# A nanobody against ribosomal protein uS7, substitution by substitution

A tyrosine sits on a helix at the heart of this site, offering a binder both an aromatic face and a hydroxyl group. The target is a small ribosomal subunit protein uS7 domain-containing protein, possibly just one domain of it, and the binder is a nanobody. All structures and outcomes here are computed, with a model's assessment of the interface, rather than an experiment, deciding each result.

Target sequence: MEFVEEAFKIIEKKTKENPIKVFVKAIENAAPREEVVSIEYGGARYPKAVECAPQRRIDLALRYFVQGAYHSCFNKKKSFAESLAEEIINAYNLNKNSFAITKKLELERQADSAR

Starting nanobody: DVQLVESGGGVVQPGGSLRLSCVASGYTSGFALMGWYRQAPGKEREKVAHIGDDGTILYADSAKGRFTISRDESKNTVYLQMNSLRPEDTAAYYCRAISVRRLRGYWGQGTLVTVSS

Co-folded model of the target and the binder:
Amino acid sequence: MEFVEEAFKIIEKKTKENPIKVFVKAIENAAPREEVVSIEYGGARYPKAVECAPQRRIDLALRYFVQGAYHSCFNKKKSFAESLAEEIINAYNLNKNSFAITKKLELERQADSAR
Amino acid sequence: DVQLVESGGGVVQPGGSLRLSCVASGYTSGFALMGWYRQAPGKEREKVAHIGDDGTILYADSAKGRFTISRDESKNTVYLQMNSLRPEDTAAYYCRAISVRRLRGYWGQGTLVTVSS
């Protein structure tokens, strides 16, 4: 909770919008709808696209936000809260500088290939 | 609740090795990151190494080439193999885990590492 409150203040200051609205939209944009799993058939393993359950979609989006923020602020003086705010804003705007947007697109491209 | 417990610290000669362990207990699903920080006497706590649940690993410049972080998800454990230890590595080493579901970071109590002749 500590870094989320700080991140929301930064989001509000930078976007001039309700940070909860920005956050919810960012999750919606970054949440993958499908992912690839390995299945075994006839002694061989094949990739298969499967639909993500709603809870998992949200969990993946949040996980990517945290990972992207961490990568962005590692070895830098920038705070984690600042990095998290930037990641969320970028995802809100569908900006490919968002780690989460990039990861979503990669997963969906892989799922498309495995159909 | 989540608890992080470090072990493996001790006193070692320069050039020696230590392996730190951090075991997470409680409701431990959903950690996006686990990792290690350190704090030398009179200094601010600094990042050492982190590992993501996707296997992505980052090292501080001071740790690159000497330290290796790894994770055993079946045991909810993260390790730090520290080789070629130097006196400036002397610090309290802390485990950190970041929960996705709680959007919260957790700290361990720390384990002491002393590198001296």

Numbering runs sequentially along each chain and follows no antibody scheme. At the start, the nanobody's CDR1 loop lies against target V66 and the tyrosine, Y70. CDR2 reaches from target R63 to N75, and CDR3 meets target V4 and the helix from D59 to V66. Each trial makes substitutions in the best nanobody so far, called the reference, and is compared with it.

## Trial 1: H50M

H50 in CDR2 rests against target Y70. What happens when methionine replaces it?

Prediction: The modelled interaction gets stronger, and H50M joins the reference. M50 reaches target F74 as well as Y70, so a flexible, nonpolar chain probably suits this aromatic patch better than a polar ring. Binder D61 gains a backbone hydrogen bond to target N75, while binder K47 loses its bond to the backbone of target C73.

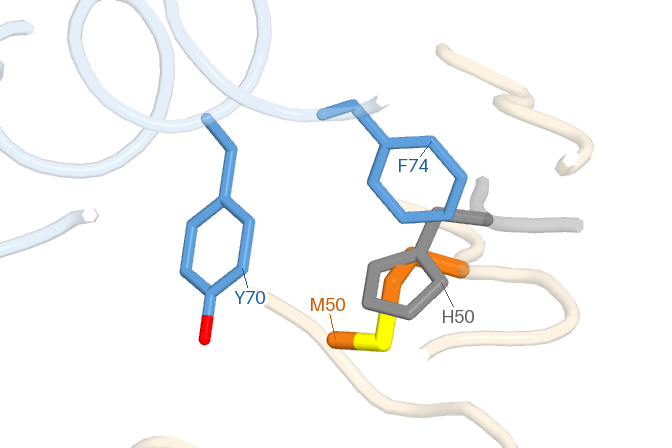
H50M beside target Y70 and F74, with the old side chain gray, the new one orange and target residues blue. Each close-up shows one of several predicted models, with close polar atoms joined by dashes; the text follows the consensus of the predictions, so the two can differ.

## Trial 2: L58I

L58 in CDR2 lies against target Y70, H71 and F74. How does its isomer isoleucine compare?

Prediction: Predicted binding is weaker, so leucine stays. I58 keeps target H71 and F74 but loses Y70, and the salt bridge from binder R101 to target D59 disappears. Branching nearer the backbone may leave the side chain less able to cover these rings.

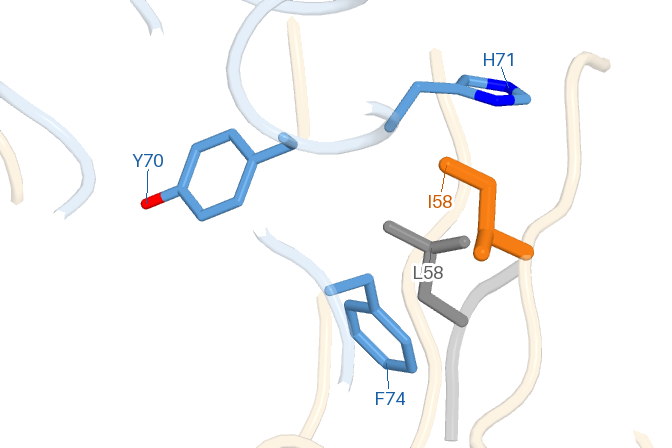
L58I with target Y70, H71 and F74.

## Trial 3: D53Q

D53 in CDR2 sits against target R63, forms a salt bridge with it and hydrogen-bonds to target Q67. What does a longer, neutral glutamine do?

Prediction: The substitution is computed to be unfavorable and is dropped. Q53 contacts and hydrogen-bonds to target R63, and binder A32 gains contact with target V66, but the salt bridge and the bond to Q67 are gone. The cost may lie in those lost links or in accommodating a longer chain.

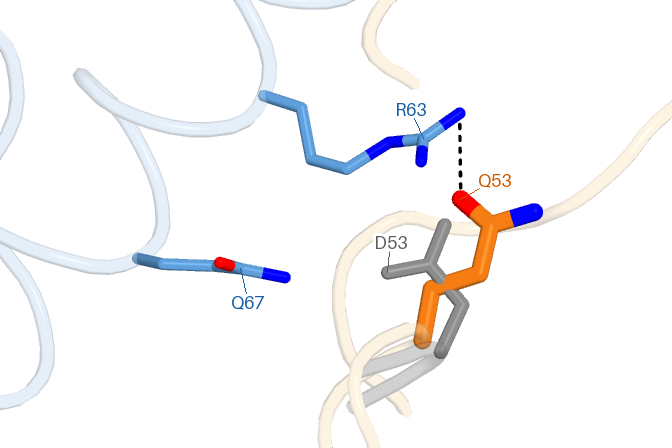
D53Q with target R63 and Q67.

## Trial 4: L103V

L103 in CDR3 only grazes target M1, F3 and V4. Does shortening it to valine matter?

Prediction: The modelled interaction gets weaker, and L103 is retained. The variant cannot be placed reliably on the target, so its contacts offer no explanation.

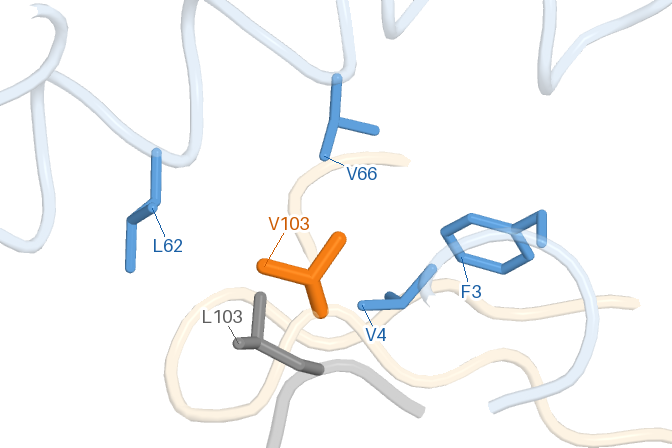
L103V with target F3, V4, L62 and V66.

## Trial 5: F31W/L103V

F31 in CDR1 brushes target R63, and binder L103 lightly touches target M1, F3 and V4. What if tryptophan at 31 accompanies valine at 103?

Prediction: Predicted binding is much weaker, and neither substitution is kept. The binding geometry is uncertain. Because L103V alone costs less, the bulky tryptophan seems to add a penalty, at least alongside valine.

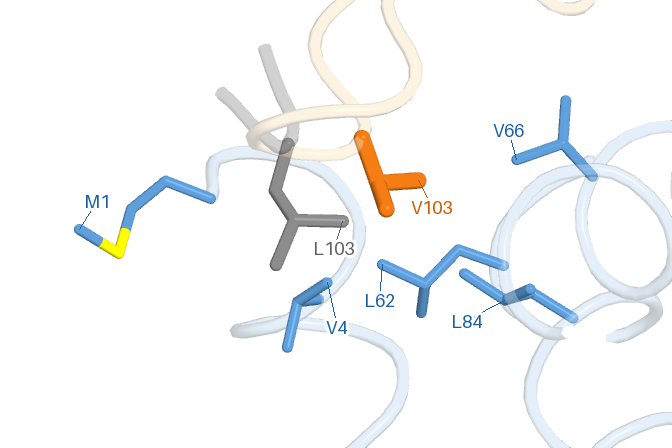
L103V, one of the pair, with target M1, V4, L62, V66 and L84.

## Trial 6: L103R

Binder L103 skims the nonpolar side chains of target M1, F3 and V4. How does a long, positively charged arginine fare there?

Prediction: Arginine is computed to be strongly unfavorable, so the reference stands. No dependable pose emerges, though a charge would plausibly be costly among such hydrophobic neighbors.

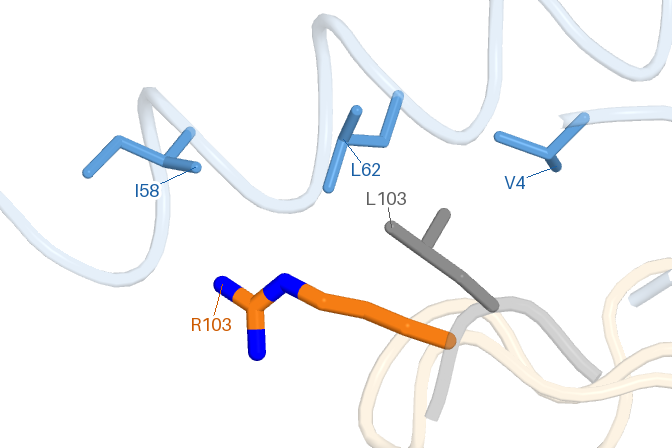
L103R with target V4, I58 and L62.

## Trial 7: L58N

Binder L58 contacts the rings of target Y70, H71 and F74. What follows from asparagine, which branches similarly but is polar?

Prediction: The modelled interaction weakens, and the substitution is set aside. The new contacts are uncertain, but a small amide is probably a poorer cover for aromatic surfaces than leucine.

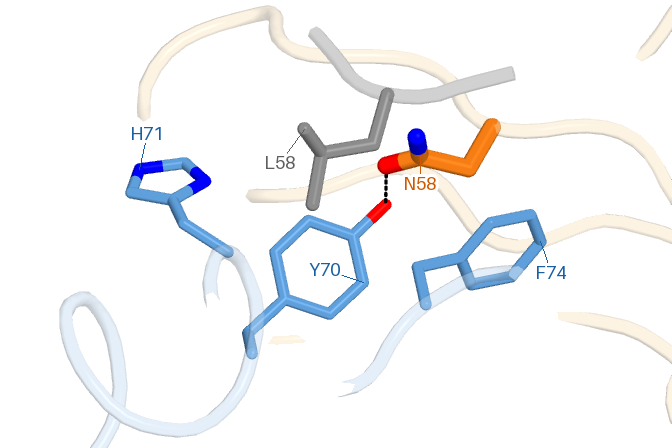
L58N with target Y70, H71 and F74.

## Trial 8: I98V/V100D

In CDR3, I98 leans on target F3 and Y70, and V100 on target L62, R63 and V66. What is the effect of trimming the first to valine and turning the second into aspartate?

Prediction: Predicted binding becomes far weaker, and both are discarded. The pose is too uncertain to interpret. Lost hydrophobic bulk or a charge beside nonpolar target residues could be responsible, and this trial cannot separate the two.

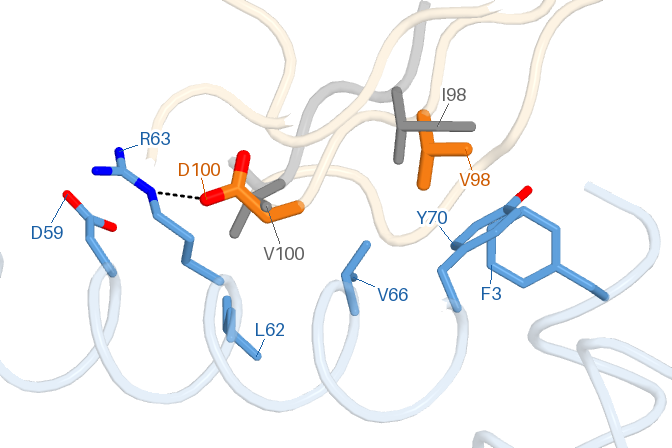
I98V/V100D with target F3, D59, L62, R63, V66 and Y70.

## Trial 9: L103A

Binder L103 makes only glancing contact with target M1, F3 and V4. What happens when it is cut back to alanine?

Prediction: The change is computed to be unfavorable, so leucine remains. A103 just brushes target F3, and binder Y37 loses a hydrogen bond to target Y70. Together with valine and arginine, this suggests that the position needs both reach and nonpolar character.

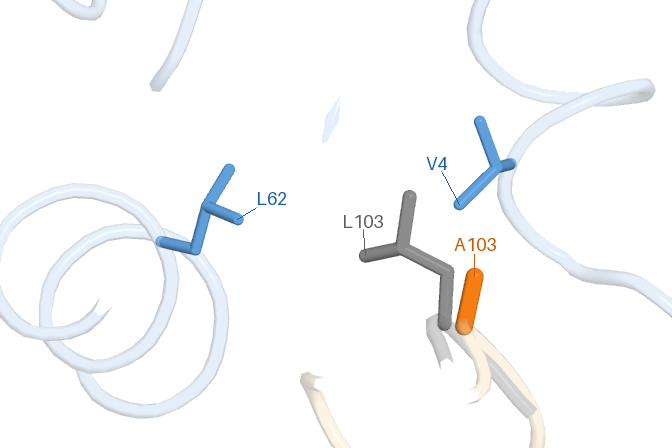
L103A with target V4 and L62.

## Trial 10: L33F/L58F

L33 in CDR1 touches target V66 and Y70, while L58 in CDR2 touches target Y70, H71 and F74. What if both become phenylalanine?

Prediction: The modelled interaction gets much stronger, and both substitutions enter the reference. F33 lies against target V66 and Q67, and F58 keeps the partners that leucine had. Binder K47 gains contact with target Y70 and C73, and binder T56 hydrogen-bonds to target Q67. Broad rings may fit this helix face more closely, though this trial alone cannot divide the credit.

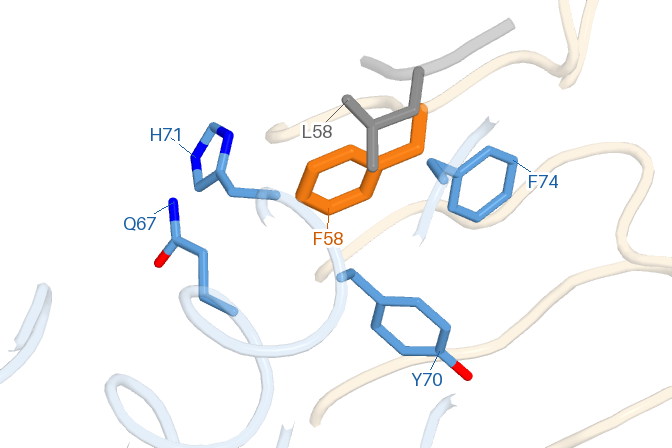
L58F, one of the pair, with target Q67, Y70, H71 and F74.

## Trial 11: F31L

F31 in CDR1 now has no lasting contact with the target. What does leucine do in its place?

Prediction: Predicted binding is about the same, and the reference keeps F31. L31 also stays out of steady contact, which probably explains the indifference. Binder R101 loses its packing against target D59 at no evident cost.

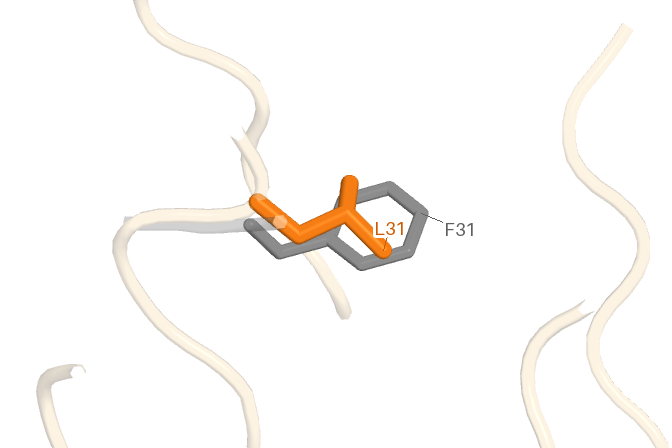
F31L, with no target residue near enough to be drawn.

## Trial 12: G105D

G105 in CDR3 makes faint contact with target M1 and F3. How does the interface respond to aspartate?

Prediction: The substitution is computed to be favorable and is carried forward. D105 rests on target F3, and its backbone hydrogen-bonds to that of target M1. Binder R96 gains a hydrogen bond to target Y70 and contact with F80, while binder L103 settles onto target F3. No new salt bridge appears, so the benefit may come from steadying the loop by replacing a flexible glycine.

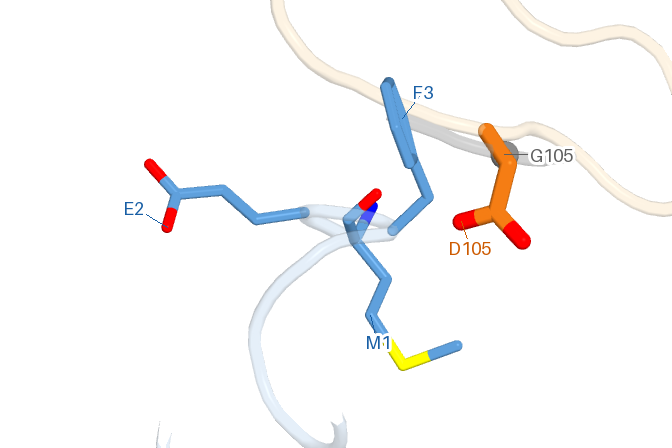
G105D with target M1, E2 and F3.

## Trial 13: R104M

R104 in CDR3 lies along target M1. Does exchanging it for uncharged methionine make a difference?

Prediction: The modelled interaction is essentially unchanged, so R104 stays. M104 touches target M1 and also E2. Either long side chain apparently serves, which suggests that the charge contributes little.

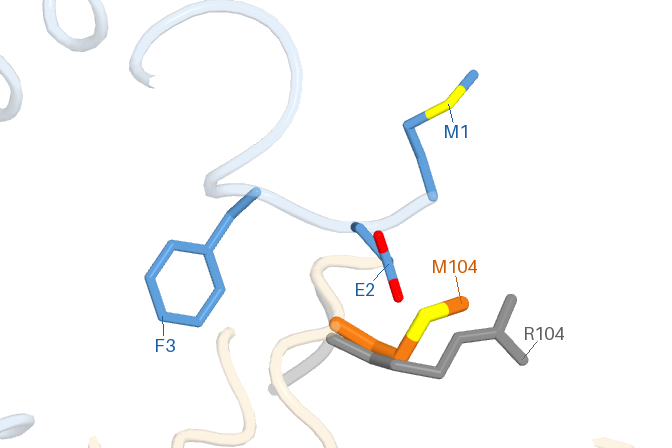
R104M with target M1, E2 and F3.

## Trial 14: F58L

Binder F58 covers target Y70, H71 and F74. What happens when it reverts to leucine while binder F33 remains?

Prediction: Predicted binding is much weaker, and F58 is kept. L58 touches the same residues, but target Y70 loses its hydrogen bond from binder Y37 and its contact with binder K47. Target Q67 trades a hydrogen bond with binder T56 for one with binder D54. This reversal isolates position 58 as important, perhaps because its ring also supports neighboring contacts.

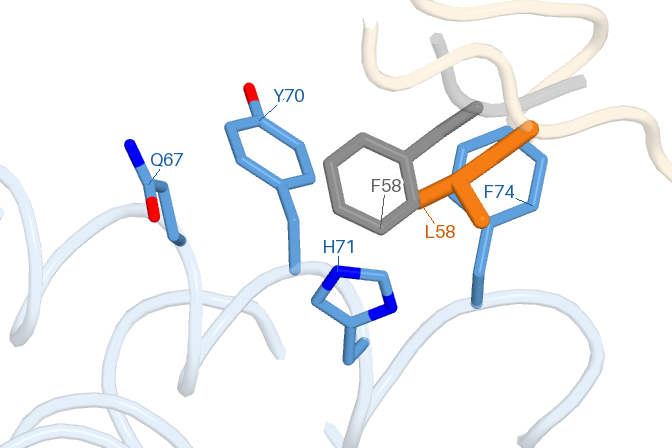
F58L with target Q67, Y70, H71 and F74.

## Trial 15: R101P

R101 in CDR3 forms a salt bridge with target D59. What comes of a rigid, uncharged proline here?

Prediction: The modelled interaction gets weaker, so arginine stays. P101 only skims target D59 and L62. Binder I98 loses target F3, and binder D105 loses its backbone bond to target M1. Beyond removing the charge pair, proline probably reshapes the loop.

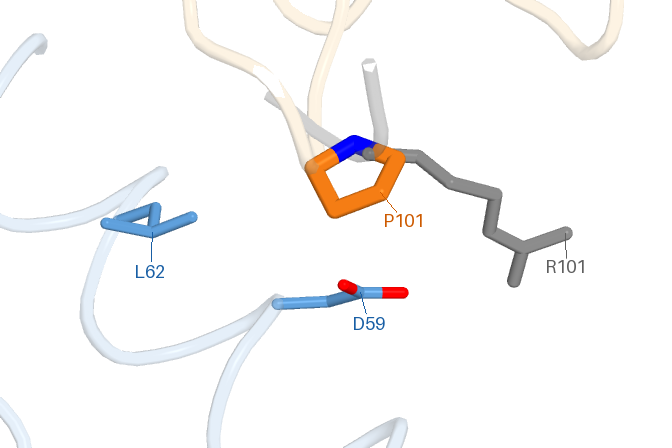
R101P with target D59 and L62.

## Trial 16: R96L

R96 in CDR3 hydrogen-bonds to target Y70 and rests against target F80. How does nonpolar leucine fare beside these rings?

Prediction: Leucine is computed to be unfavorable and is not adopted. L96 merely grazes target F3 and Y70. Binder I98 and L103 both lose target F3, and L103 also loses target L62. New contacts from binder Y37 to target F3, and from binder D54 to target R63 and Q67, do not compensate. Arginine's length and hydrogen-bonding tip likely matter more here than added hydrophobicity.

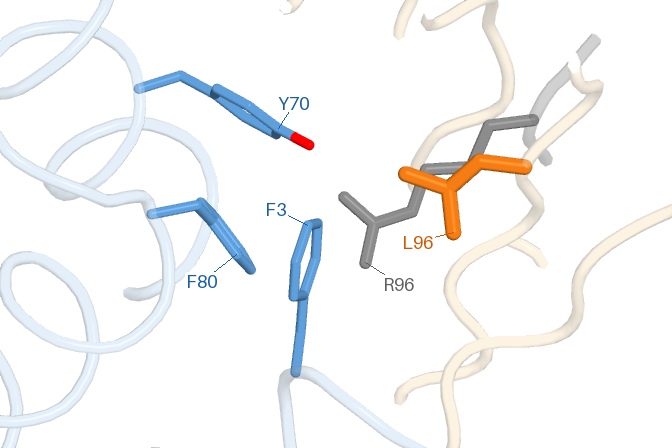
R96L with target F3, Y70 and F80.

## Trial 17: F58M

Binder F58 sits against target Y70, H71 and F74. What does flexible methionine do in place of the ring?

Prediction: The modelled interaction gets far weaker, leaving the reference as it is. M58 has the same partners, but binder Y37 and K47 lose their links to target Y70, and binder D61 loses a hydrogen bond to target N75. Binder F33 gains contact with target Y70, and binder D54 a hydrogen bond to target Q67. As with leucine, a nonpolar chain seems unable to replace a flat aromatic face.

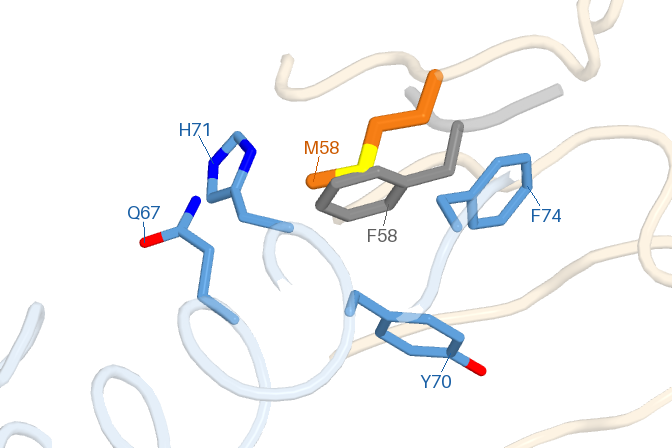
F58M with target Q67, Y70, H71 and F74.

## Trial 18: I98F

I98 in CDR3 nestles among target F3, V66 and Y70. What is the result of putting phenylalanine there?

Prediction: Predicted binding is much weaker, and isoleucine is retained. The variant has no trustworthy pose, so the reason is tentative: the ring may be too large for a space that isoleucine already fills.

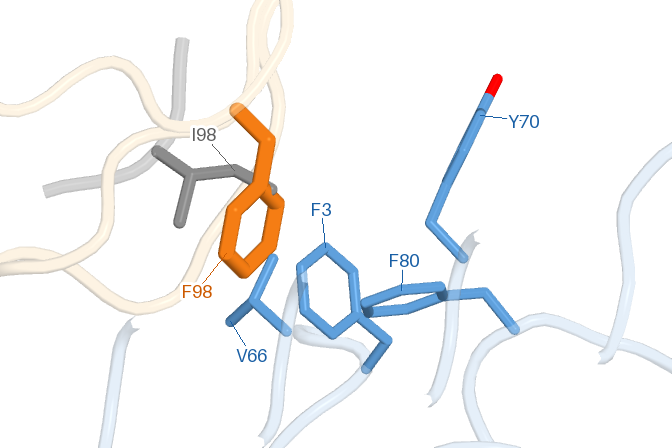
I98F with target F3, V66, Y70 and F80.

## Trial 19: D53G

D53 in CDR2 now meets the target only through its salt bridge to R63. What happens when glycine removes the side chain?

Prediction: The change is computed to be roughly neutral, and D53 stays. G53 makes no steady target contact, so the salt bridge appears dispensable in this reference. Glutamine's earlier penalty may therefore reflect its bulk or the lost bond to target Q67, although the two trials start from different references.

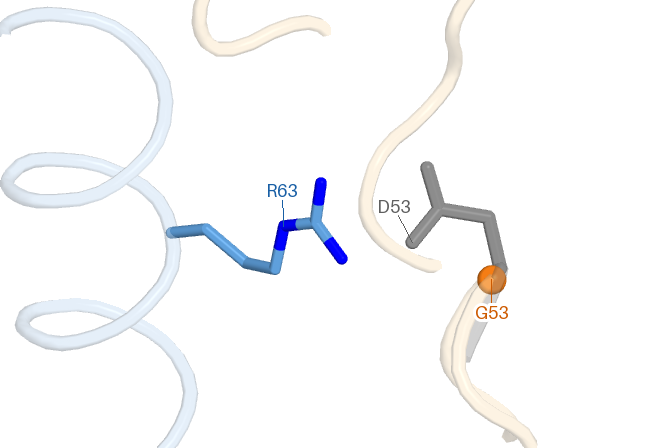
D53G with target R63.

## The final design: L33F/H50M/L58F/G105D

The best design overall is the reference established in trial 12. Its predicted binding is much stronger than that of the starting nanobody, and its interface is modelled with confidence.

Final nanobody: DVQLVESGGGVVQPGGSLRLSCVASGYTSGFAFMGWYRQAPGKEREKVAMIGDDGTIFYADSAKGRFTISRDESKNTVYLQMNSLRPEDTAAYYCRAISVRRLRDYWGQGTLVTVSS

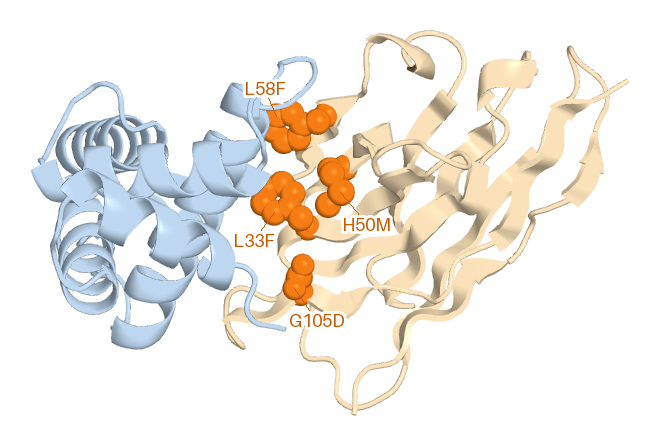
The whole final complex, with the target pale blue, the binder pale orange and the side chains that differ from the start as orange spheres.

## What this target wants from a binder

The predictions favor a binder that surrounds target Y70. Binder K47, M50, F58 and I98 press against it, while Y37 and R96 supply hydrogen bonds. The clearest preference is for phenylalanine at binder position 58, facing target Y70, H71 and F74, with methionine favored over histidine at nearby position 50. Binder F33 covers target V66 and Q67, but its separate contribution is untested.

Across the hydrophobic patch of target F3, V4, L62 and V66, the predictions favor aliphatic CDR3 side chains: isoleucine at 98, leucine at 103 and, less certainly, valine at 100. Polar links border the site, with binder R101 paired to target D59, the backbone of binder D105 bonded to target M1, and binder Y59 and D61 bonded to target N75.

The computed results argue against the nonaromatic residues tried at binder position 58, phenylalanine at 98, a shorter or positively charged residue at 103, leucine at 96, proline at 101 and glutamine at 53, as well as the pairs I98V/V100D and F31W/L103V. They tolerate F31L, R104M and D53G. Contacts alone are an imperfect guide to these preferences, since a lightly touching leucine can matter while a salt bridge can be spared.